# Editing a minibinder against an aminomethyltransferase C-terminal domain protein

The starting design is an 87-residue minibinder that lays a strand, a loop and a helix against its target, an aminomethyltransferase C-terminal domain-containing protein from Actinomycetota. All structures and binding outcomes here are computational predictions, and none has been measured.

Target sequence: MVACQPDNGSVVPEEAAQILRSGTTEIVGRVTSSRMSPTLNRSICLAQVTKEFAAPGTSLEVLLVSGERITATVQEHHAHFDPEGVRLRG

Starting design: SLKKRRYTVTLTLGKSLLSPNERRVLSENDGKEVPPDILEKLPDVKLLFEMFMKSKGVTGYEIIRIKIEKLGKNEWRVIYIVNVWQN

Modelled complex:
Amino acid sequence: MVACQPDNGSVVPEEAAQILRSGTTEIVGRVTSSRMSPTLNRSICLAQVTKEFAAPGTSLEVLLVSGERITATVQEHHAHFDPEGVRLRG
Amino acid sequence: SLKKRRYTVTLTLGKSLLSPNERRVLSENDGKEVPPDILEKLPDVKLLFEMFMKSKGVTGYEIIRIKIEKLGKNEWRVIYIVNVWQN
Repeated sequence: MVACQPDNGSVVPEEAAQILRSGTTEIVGRVTSSRMSPTLNRSICLAQVTKEFAAPGTSLEVLLVSGERITATVQEHHAHFDPEGVRLRG
Repeated sequence: SLKKRRYTVTLTLGKSLLSPNERRVLSENDGKEVPPDILEKLPDVKLLFEMFMKSKGVTGYEIIRIKIEKLGKNEWRVIYIVNVWQN
């Protein structure tokens, strides 16, 4: 799961929006969460993408409900819930 | 029946996801364990945590404490100790 920012920060893609390989209809991921940042005044997304598309600086094509394809850029962000399946030590 | 389990959720954050004020607050708290009310000063950090938990389908949770670490000039780690209710 990666963080990415739509290049047009006024666009907030819908949750579950498909992510496509550029210039194709091949699905390479989806938006899992999408919000407007309260202090940066731009949108931010979390997305599940194939590993080919996970590196920071990677450009993603996000398909909006309107049918428009927009670009978003993968950010330097890493998050994990239970690293490598390890539970919390109490 | 619901079970309460304790988890660690770790967010590593680059500066592009944070306002200047948030970067300062995180740096001032490097190496500290703090109550979750620190998130009142960290709106994007709070937002990214909420977005992550939603992406994981987790809705019943409670943040117990937060540990903050500065990893470098442009990188911070926020470690959430949480209780999660699951089936």

The binder's first strand runs alongside the target, with T10, T12 and G14 making backbone hydrogen bonds to target H80, H78 and E76. In the following loop, binder L17 rests on target I44, Q75 and H77. From the third helix, binder D44 hydrogen-bonds to target S37 and T39, while M51 lies against target S33, S34, R35, I44, C45 and L46.

Each round edits the binder and is judged against the working design, the best one up to that point.

## Round 1: R6→H and L13→I

With R6→H and L13→I in the first strand, predicted affinity is higher, and both edits are carried forward. R6 packs against target L88, whereas H6 finds no stable partner in this model. Position 13 only grazes target E76 and H77 with either residue.

Elsewhere, binder L48 reaches target H77, and binder M51 and S55 gain hydrogen bonds to target S33. Isoleucine's branch near the backbone suits strands and may help seat the binder, but this pair cannot show which edit matters.

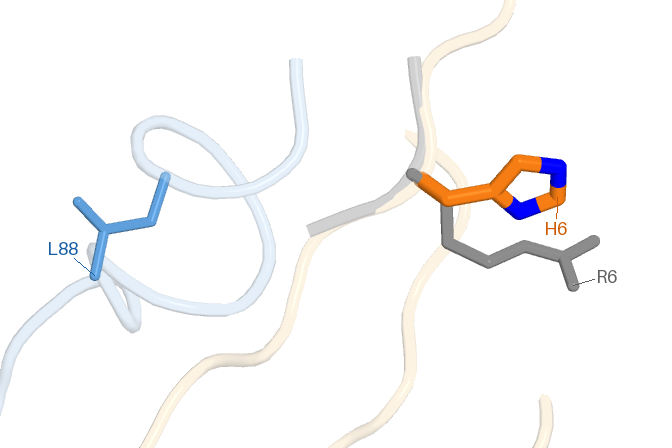
R6→H beside target L88, with the old side chain gray, the new one orange and target residues blue. Here and below, any dashes link polar atoms that lie close in one sampled model; some don't hold up in repeat predictions, and the text doesn't count them.

## Round 2: K54→W and E75→R

Predicted binding is improved by K54→W and E75→R, so both join the working design. On the third helix, K54 forms a salt bridge with target E15 but lies near the positive target R35. Tryptophan hydrogen-bonds to E15 and packs against it without carrying a charge.

On the fourth strand, binder E75 sits near the equally negative target E76, and arginine turns that encounter into a salt bridge. Each edit removes a possible repulsion, so either could contribute.

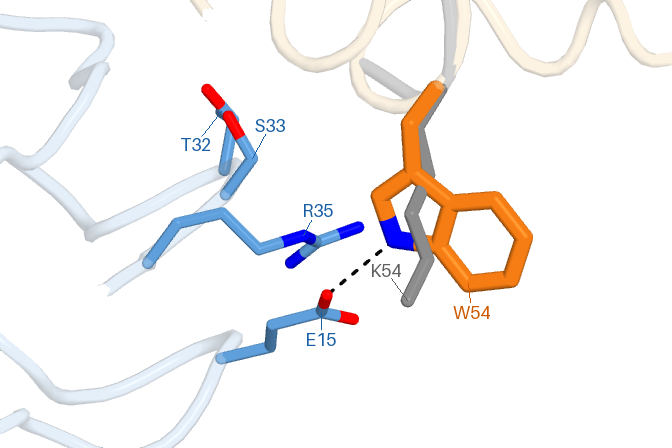
K54→W with target E15, T32, S33 and R35.

## Round 3: W54→Y

W54→Y leaves predicted binding essentially unchanged, and tryptophan stays. Tyrosine keeps the hydrogen bond and packing with target E15 and also touches target S33. Both residues offer a neutral aromatic ring with a hydrogen-bond donor, which appears to be enough here.

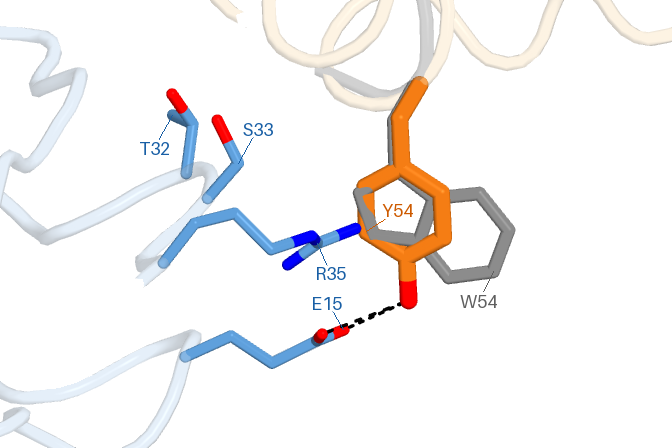
W54→Y with target E15, T32, S33 and R35.

## Round 4: R5→H

The R5→H variant scores about level with the working design and is not adopted. Neither side chain makes a lasting target contact from this early part of the first strand, so there is probably little to gain or lose.

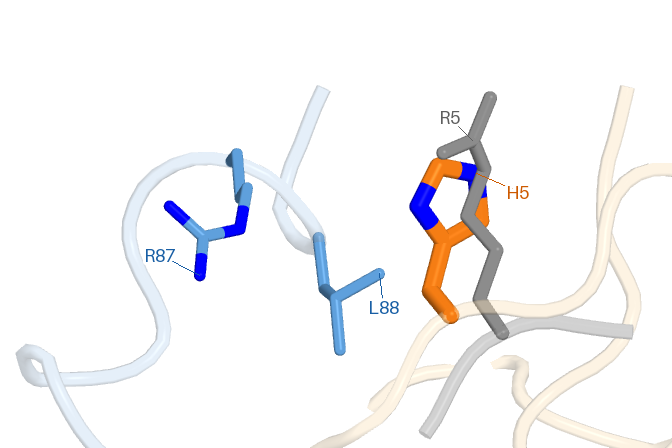
R5→H with target R87 and L88.

## Round 5: H6→W and L17→Y

Combining H6→W with L17→Y makes predicted affinity much lower, and both are discarded. H6, which touches target L88 in the current model, gives way to a tryptophan on target R89.

In the loop, leucine packs on target Q5, I44, Q75 and H77, while tyrosine misses H77. Its long, rigid ring may fit poorly there, although the edit at position 6 could share the blame.

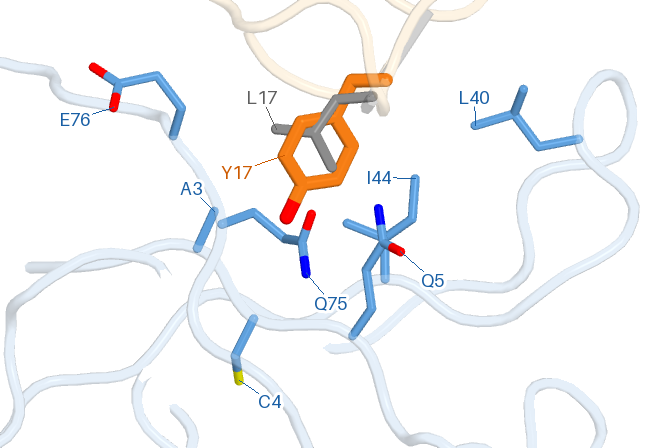
L17→Y with target A3, C4, Q5, L40, I44, Q75 and E76.

## Round 6: T12→V and S16→A

After T12→V and S16→A, predicted binding is about the same, so the working design stands. Valine has threonine's branched shape and preserves the backbone pairing with target H78, adding packing there and a backbone hydrogen bond to target H77.

Alanine gives up the loop serine's hydrogen bond to target Q75. Either both hydroxyl groups are dispensable, or a gain at one position offsets a loss at the other.

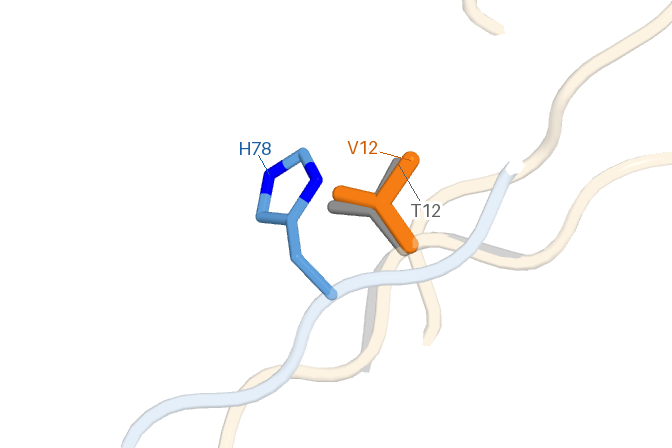
T12→V beside target H78.

## Round 7: V9→P and L17→V

V9→P with L17→V scores far below the working design, and neither is kept. Proline hardly reaches target F81, on which V9 packs, and binder T8 loses its backbone pairing with target D82. Proline lacks an amide hydrogen and restricts the backbone, so it plausibly distorts the strand.

The shorter valine at 17 retains only target I44 among leucine's partners. Both edits thin the interface, and their costs cannot be separated.

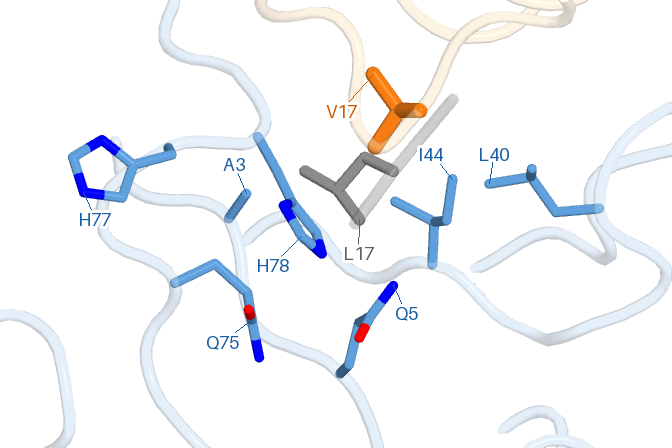
L17→V with target A3, Q5, L40, I44, Q75, H77 and H78.

## Round 8: H6→R and R75→E

Restoring two starting residues, through H6→R and R75→E, makes no real difference to predicted affinity; H6 and R75 remain. Position 6 trades packing on target L88 for backbone pairing with target E84. Position 75 loses its salt bridge and again puts a negative charge near target E76.

Unless these reversals cancel, the earlier gains probably owe more to binder I13 and W54. A salt bridge in a model need not count for much.

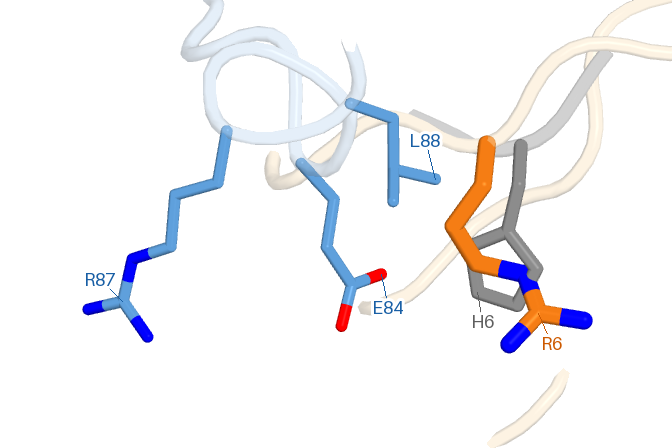
H6→R with target E84, R87 and L88.

## Round 9: L47→Y

Predicted binding is sharply reduced by L47→Y, which is dropped. On the third helix, leucine packs against target R35 and S37. Tyrosine keeps R35 and reaches target L46 and S33, hydrogen-bonding to the latter.

Meanwhile binder M51, one turn along, loses its backbone hydrogen bond to S33 and its packing on target S34 and R35. The larger ring seems to make its contacts at its neighbor's expense.

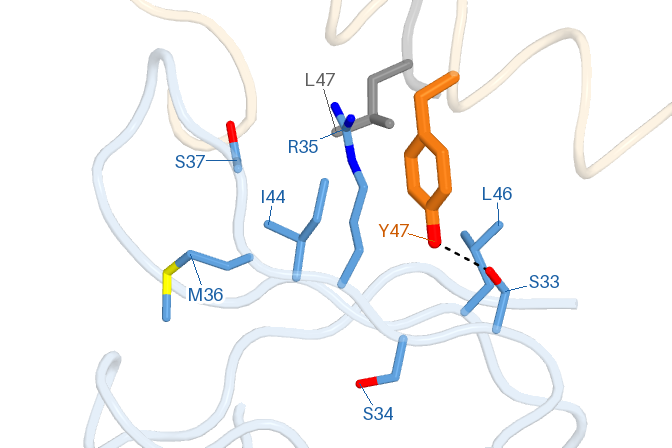
L47→Y with target S33, S34, R35, M36, S37, I44 and L46.

## Round 10: V9→F and I13→V

The pair V9→F and I13→V gives lower predicted affinity and is set aside. Phenylalanine packs on target F81 as valine does, and position 13 stays barely in reach of target E76 and H77.

The losses appear in the helix, where binder M53 leaves F81 and D44 loses its hydrogen bond to target T39. More bulk at 9, or less at 13, may shift the helix against the strand.

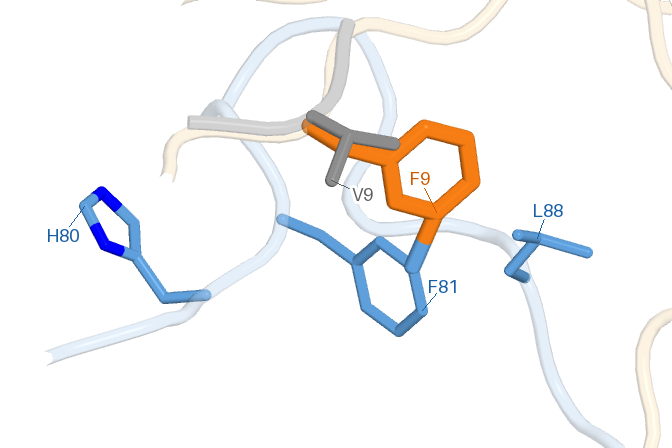
V9→F with target H80, F81 and L88.

## Round 11: V9→L and I13→L

With V9→L and I13→L, the variant scores below the working design, which keeps V9 and I13. The edited strand residues have the same partners as before. Other contacts rearrange: among the losses, binder L48 leaves target H77 and binder F52 leaves target H80.

L48's contact first appeared in the round that introduced I13. That hints at an indirect role for isoleucine, though position 9 changes here too.

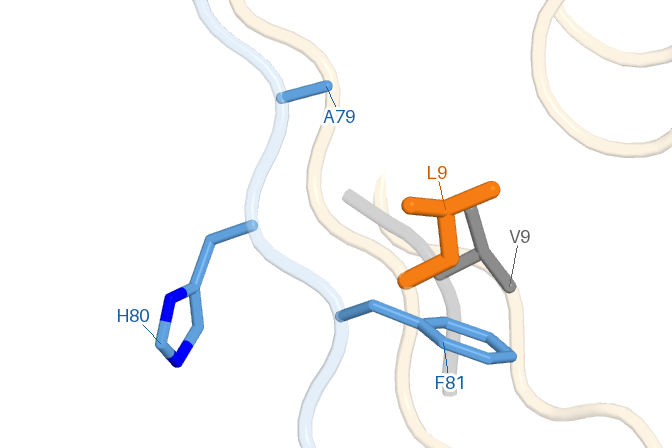
V9→L with target A79, H80 and F81.

## Round 12: L11→K

Predicted affinity is far lower with L11→K, and leucine is retained. L11 packs from the first strand onto target A79. Lysine keeps this contact and adds packing and a hydrogen bond with target H77, while binder D44 loses its bond to target T39.

A likely explanation is the cost of drawing a charged group out of water into a site suited to hydrocarbon, which a hydrogen bond may not repay.

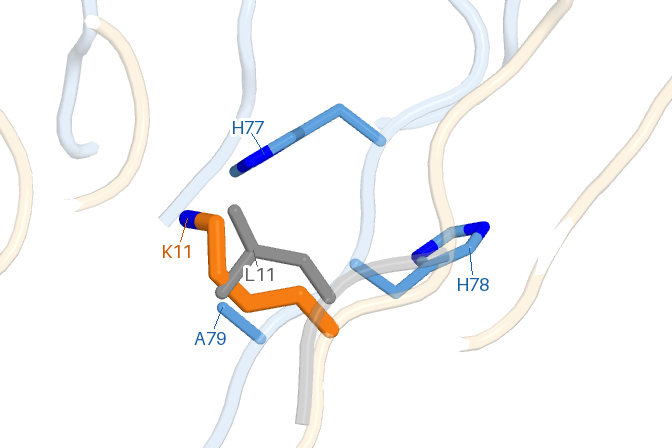
L11→K with target H77, H78 and A79.

## Round 13: D44→W

D44→W greatly reduces predicted binding and goes no further. Near the start of the third helix, aspartate accepts hydrogen bonds from target S37 and T39. Tryptophan is much larger and cannot play that acceptor role. The variant cannot be placed reliably on the target, so lost bonds and crowding are only plausible causes.

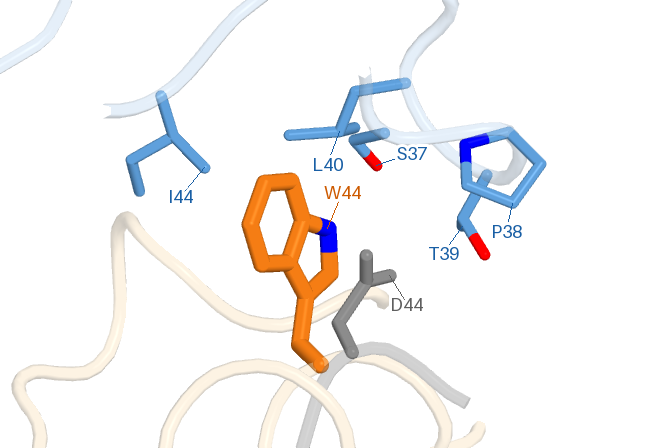
D44→W with target S37, P38, T39, L40 and I44.

## Round 14: L18→I

The L18→I variant scores above the working design and replaces it. Both side chains merely brush target L40 from the loop. Elsewhere, binder S16 regains a backbone hydrogen bond to target Q5, and binder D44 packs on target T39.

Isoleucine may shape the loop favorably. However, both contacts also appear in variants that bring no gain, so they do not fully explain the result.

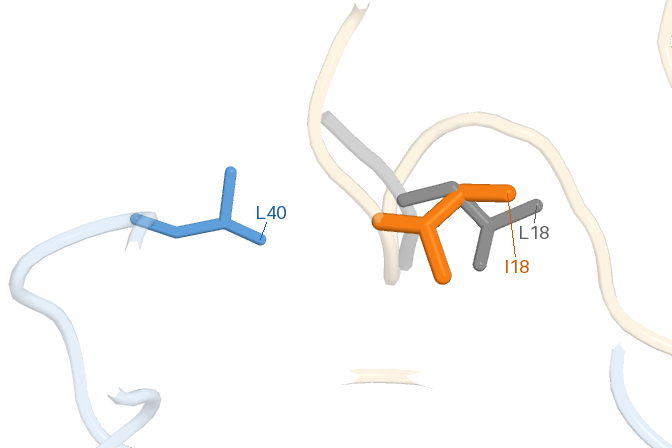
L18→I beside target L40.

## Round 15: L17→M

On its own, L17→M makes predicted affinity much lower, so L17 stays. Methionine keeps target Q5, I44 and Q75 and reaches target A3, but loses target H77. Binder P43 and D44 also leave target P38.

Tyrosine, valine and methionine at this loop position all miss H77. Leucine's particular length and forked tip therefore seem to matter more than hydrophobicity alone.

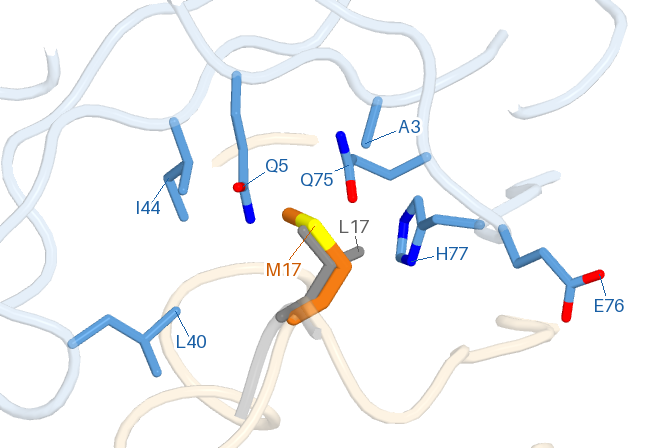
L17→M with target A3, Q5, L40, I44, Q75, E76 and H77.

## Round 16: W54→K and V58→L

Predicted binding is reduced when W54→K accompanies V58→L, and neither is carried on. Lysine exchanges tryptophan's hydrogen bond and packing on target E15 for a salt bridge, bringing positive charge back near target R35.

Just past the helix, leucine at 58 packs on target F81, which valine only skims, but binder M53 loses F81. Either the charge or this exchange could be responsible.

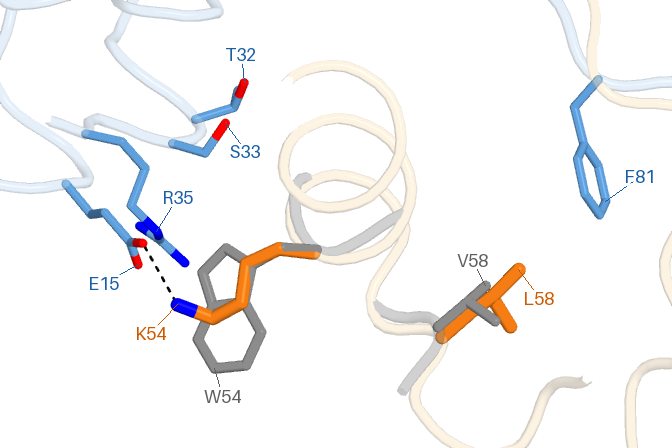
W54→K and V58→L with target E15, T32, S33, R35 and F81.

## Round 17: M51→W

M51→W scores well below the working design and is rejected. Tryptophan touches the same target residues as methionine, S33 to R35 and I44 to L46, with a different hydrogen bond to S33.

Around it, binder W54 loses its hold on target E15, and binder D44 leaves target P38. The rigid double ring probably displaces the helix where flexible methionine can mold itself to the surface.

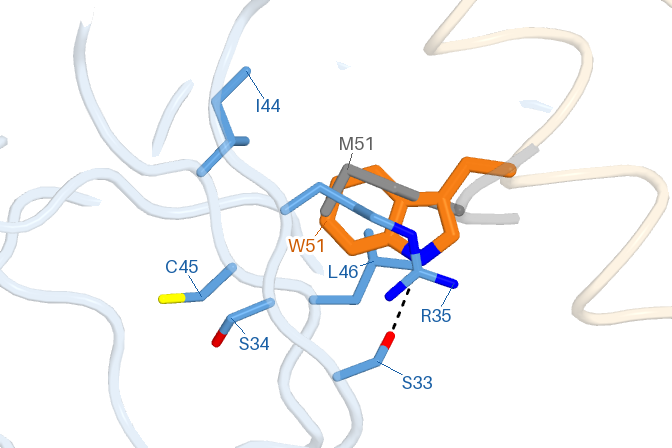
M51→W with target S33, S34, R35, I44, C45 and L46.

## Round 18: W54→K and K56→L

Pairing W54→K with K56→L leaves predicted affinity far lower, and the working design is unaltered. K54 again bridges to target E15 while lying near target R35. At helix position 56, leucine packs on target F81 just as lysine does.

Both pairs that restore K54 lose ground, which supports a neutral aromatic there. The contacts do not explain why this drop is the larger.

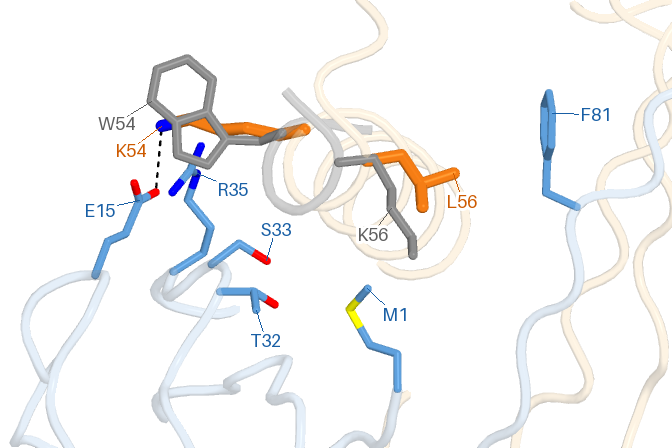
W54→K and K56→L with target M1, E15, T32, S33, R35 and F81.

## Round 19: L48→V and M51→Q

Under L48→V and M51→Q, predicted binding is strongly reduced, and both edits are left behind. In the working design, L48 rests on target H77 and M51 spans two target strands. The variant has no dependable bound arrangement to inspect.

Valine is shorter than leucine and less suited to helices, while glutamine puts a polar amide into a broad packing site. Either could weaken the helix's hold.

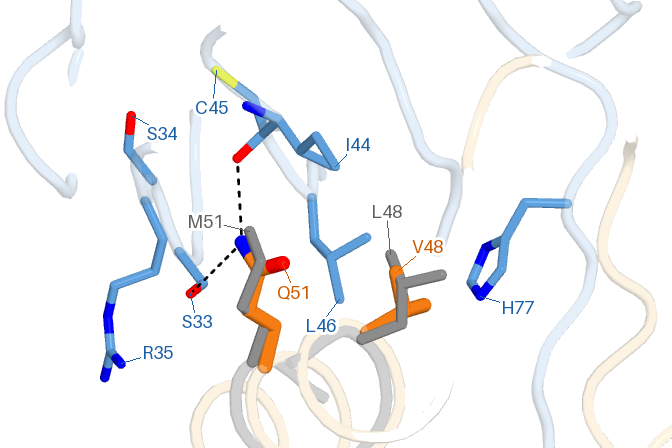
M51→Q and L48→V with target S33, S34, R35, I44, C45, L46 and H77.

## The final design

The best design overall comes from round 14 and carries R6→H, L13→I, L18→I, K54→W and E75→R. Its predicted affinity is much higher than the starting design's, and its interface is modelled with confidence.

Final design: SLKKRHYTVTLTIGKSLISPNERRVLSENDGKEVPPDILEKLPDVKLLFEMFMWSKGVTGYEIIRIKIEKLGKNRWRVIYIVNVWQN

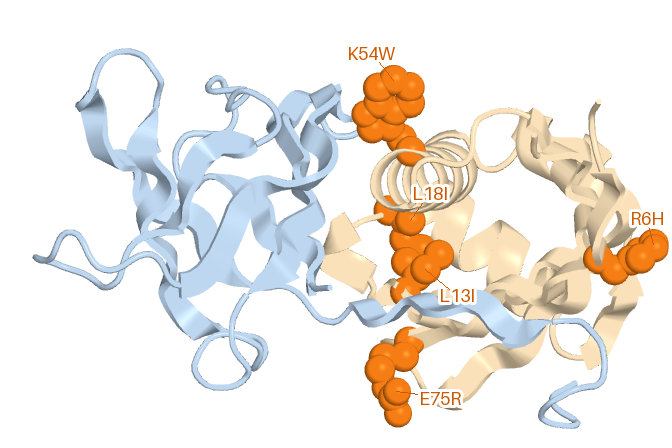
The whole final complex, with the target pale blue, the binder pale orange and side chains that differ from the start as orange spheres.

## What this target wants from a binder

The predictions favor a regular strand whose positions 8, 10, 12 and 14 pair with the backbone of target D82, H80, H78 and E76. Binder position 11 needs a nonpolar side chain, with leucine far preferable to lysine. Valine at 9 and isoleucine at 13 look best, although they were changed only in pairs. In the loop, the models prefer leucine at 17, reaching target H77, and isoleucine at 18.

On the binder's helix, they favor aspartate at 44 for target S37 and T39, leucine at 47 and probably 48, and flexible methionine at 51. Position 54 suits tryptophan or tyrosine, which can hydrogen-bond to target E15 without placing a charge beside target R35. Binder positions 5, 6, 12, 16 and 75 appear to tolerate some substitution.

The models argue against large aromatics at binder positions 44, 47 and 51, lysine at 11, and probably lysine at 54 and proline in the pairing strand. Throughout, a new contact is a poor guide to predicted affinity unless the neighboring residues keep their fit.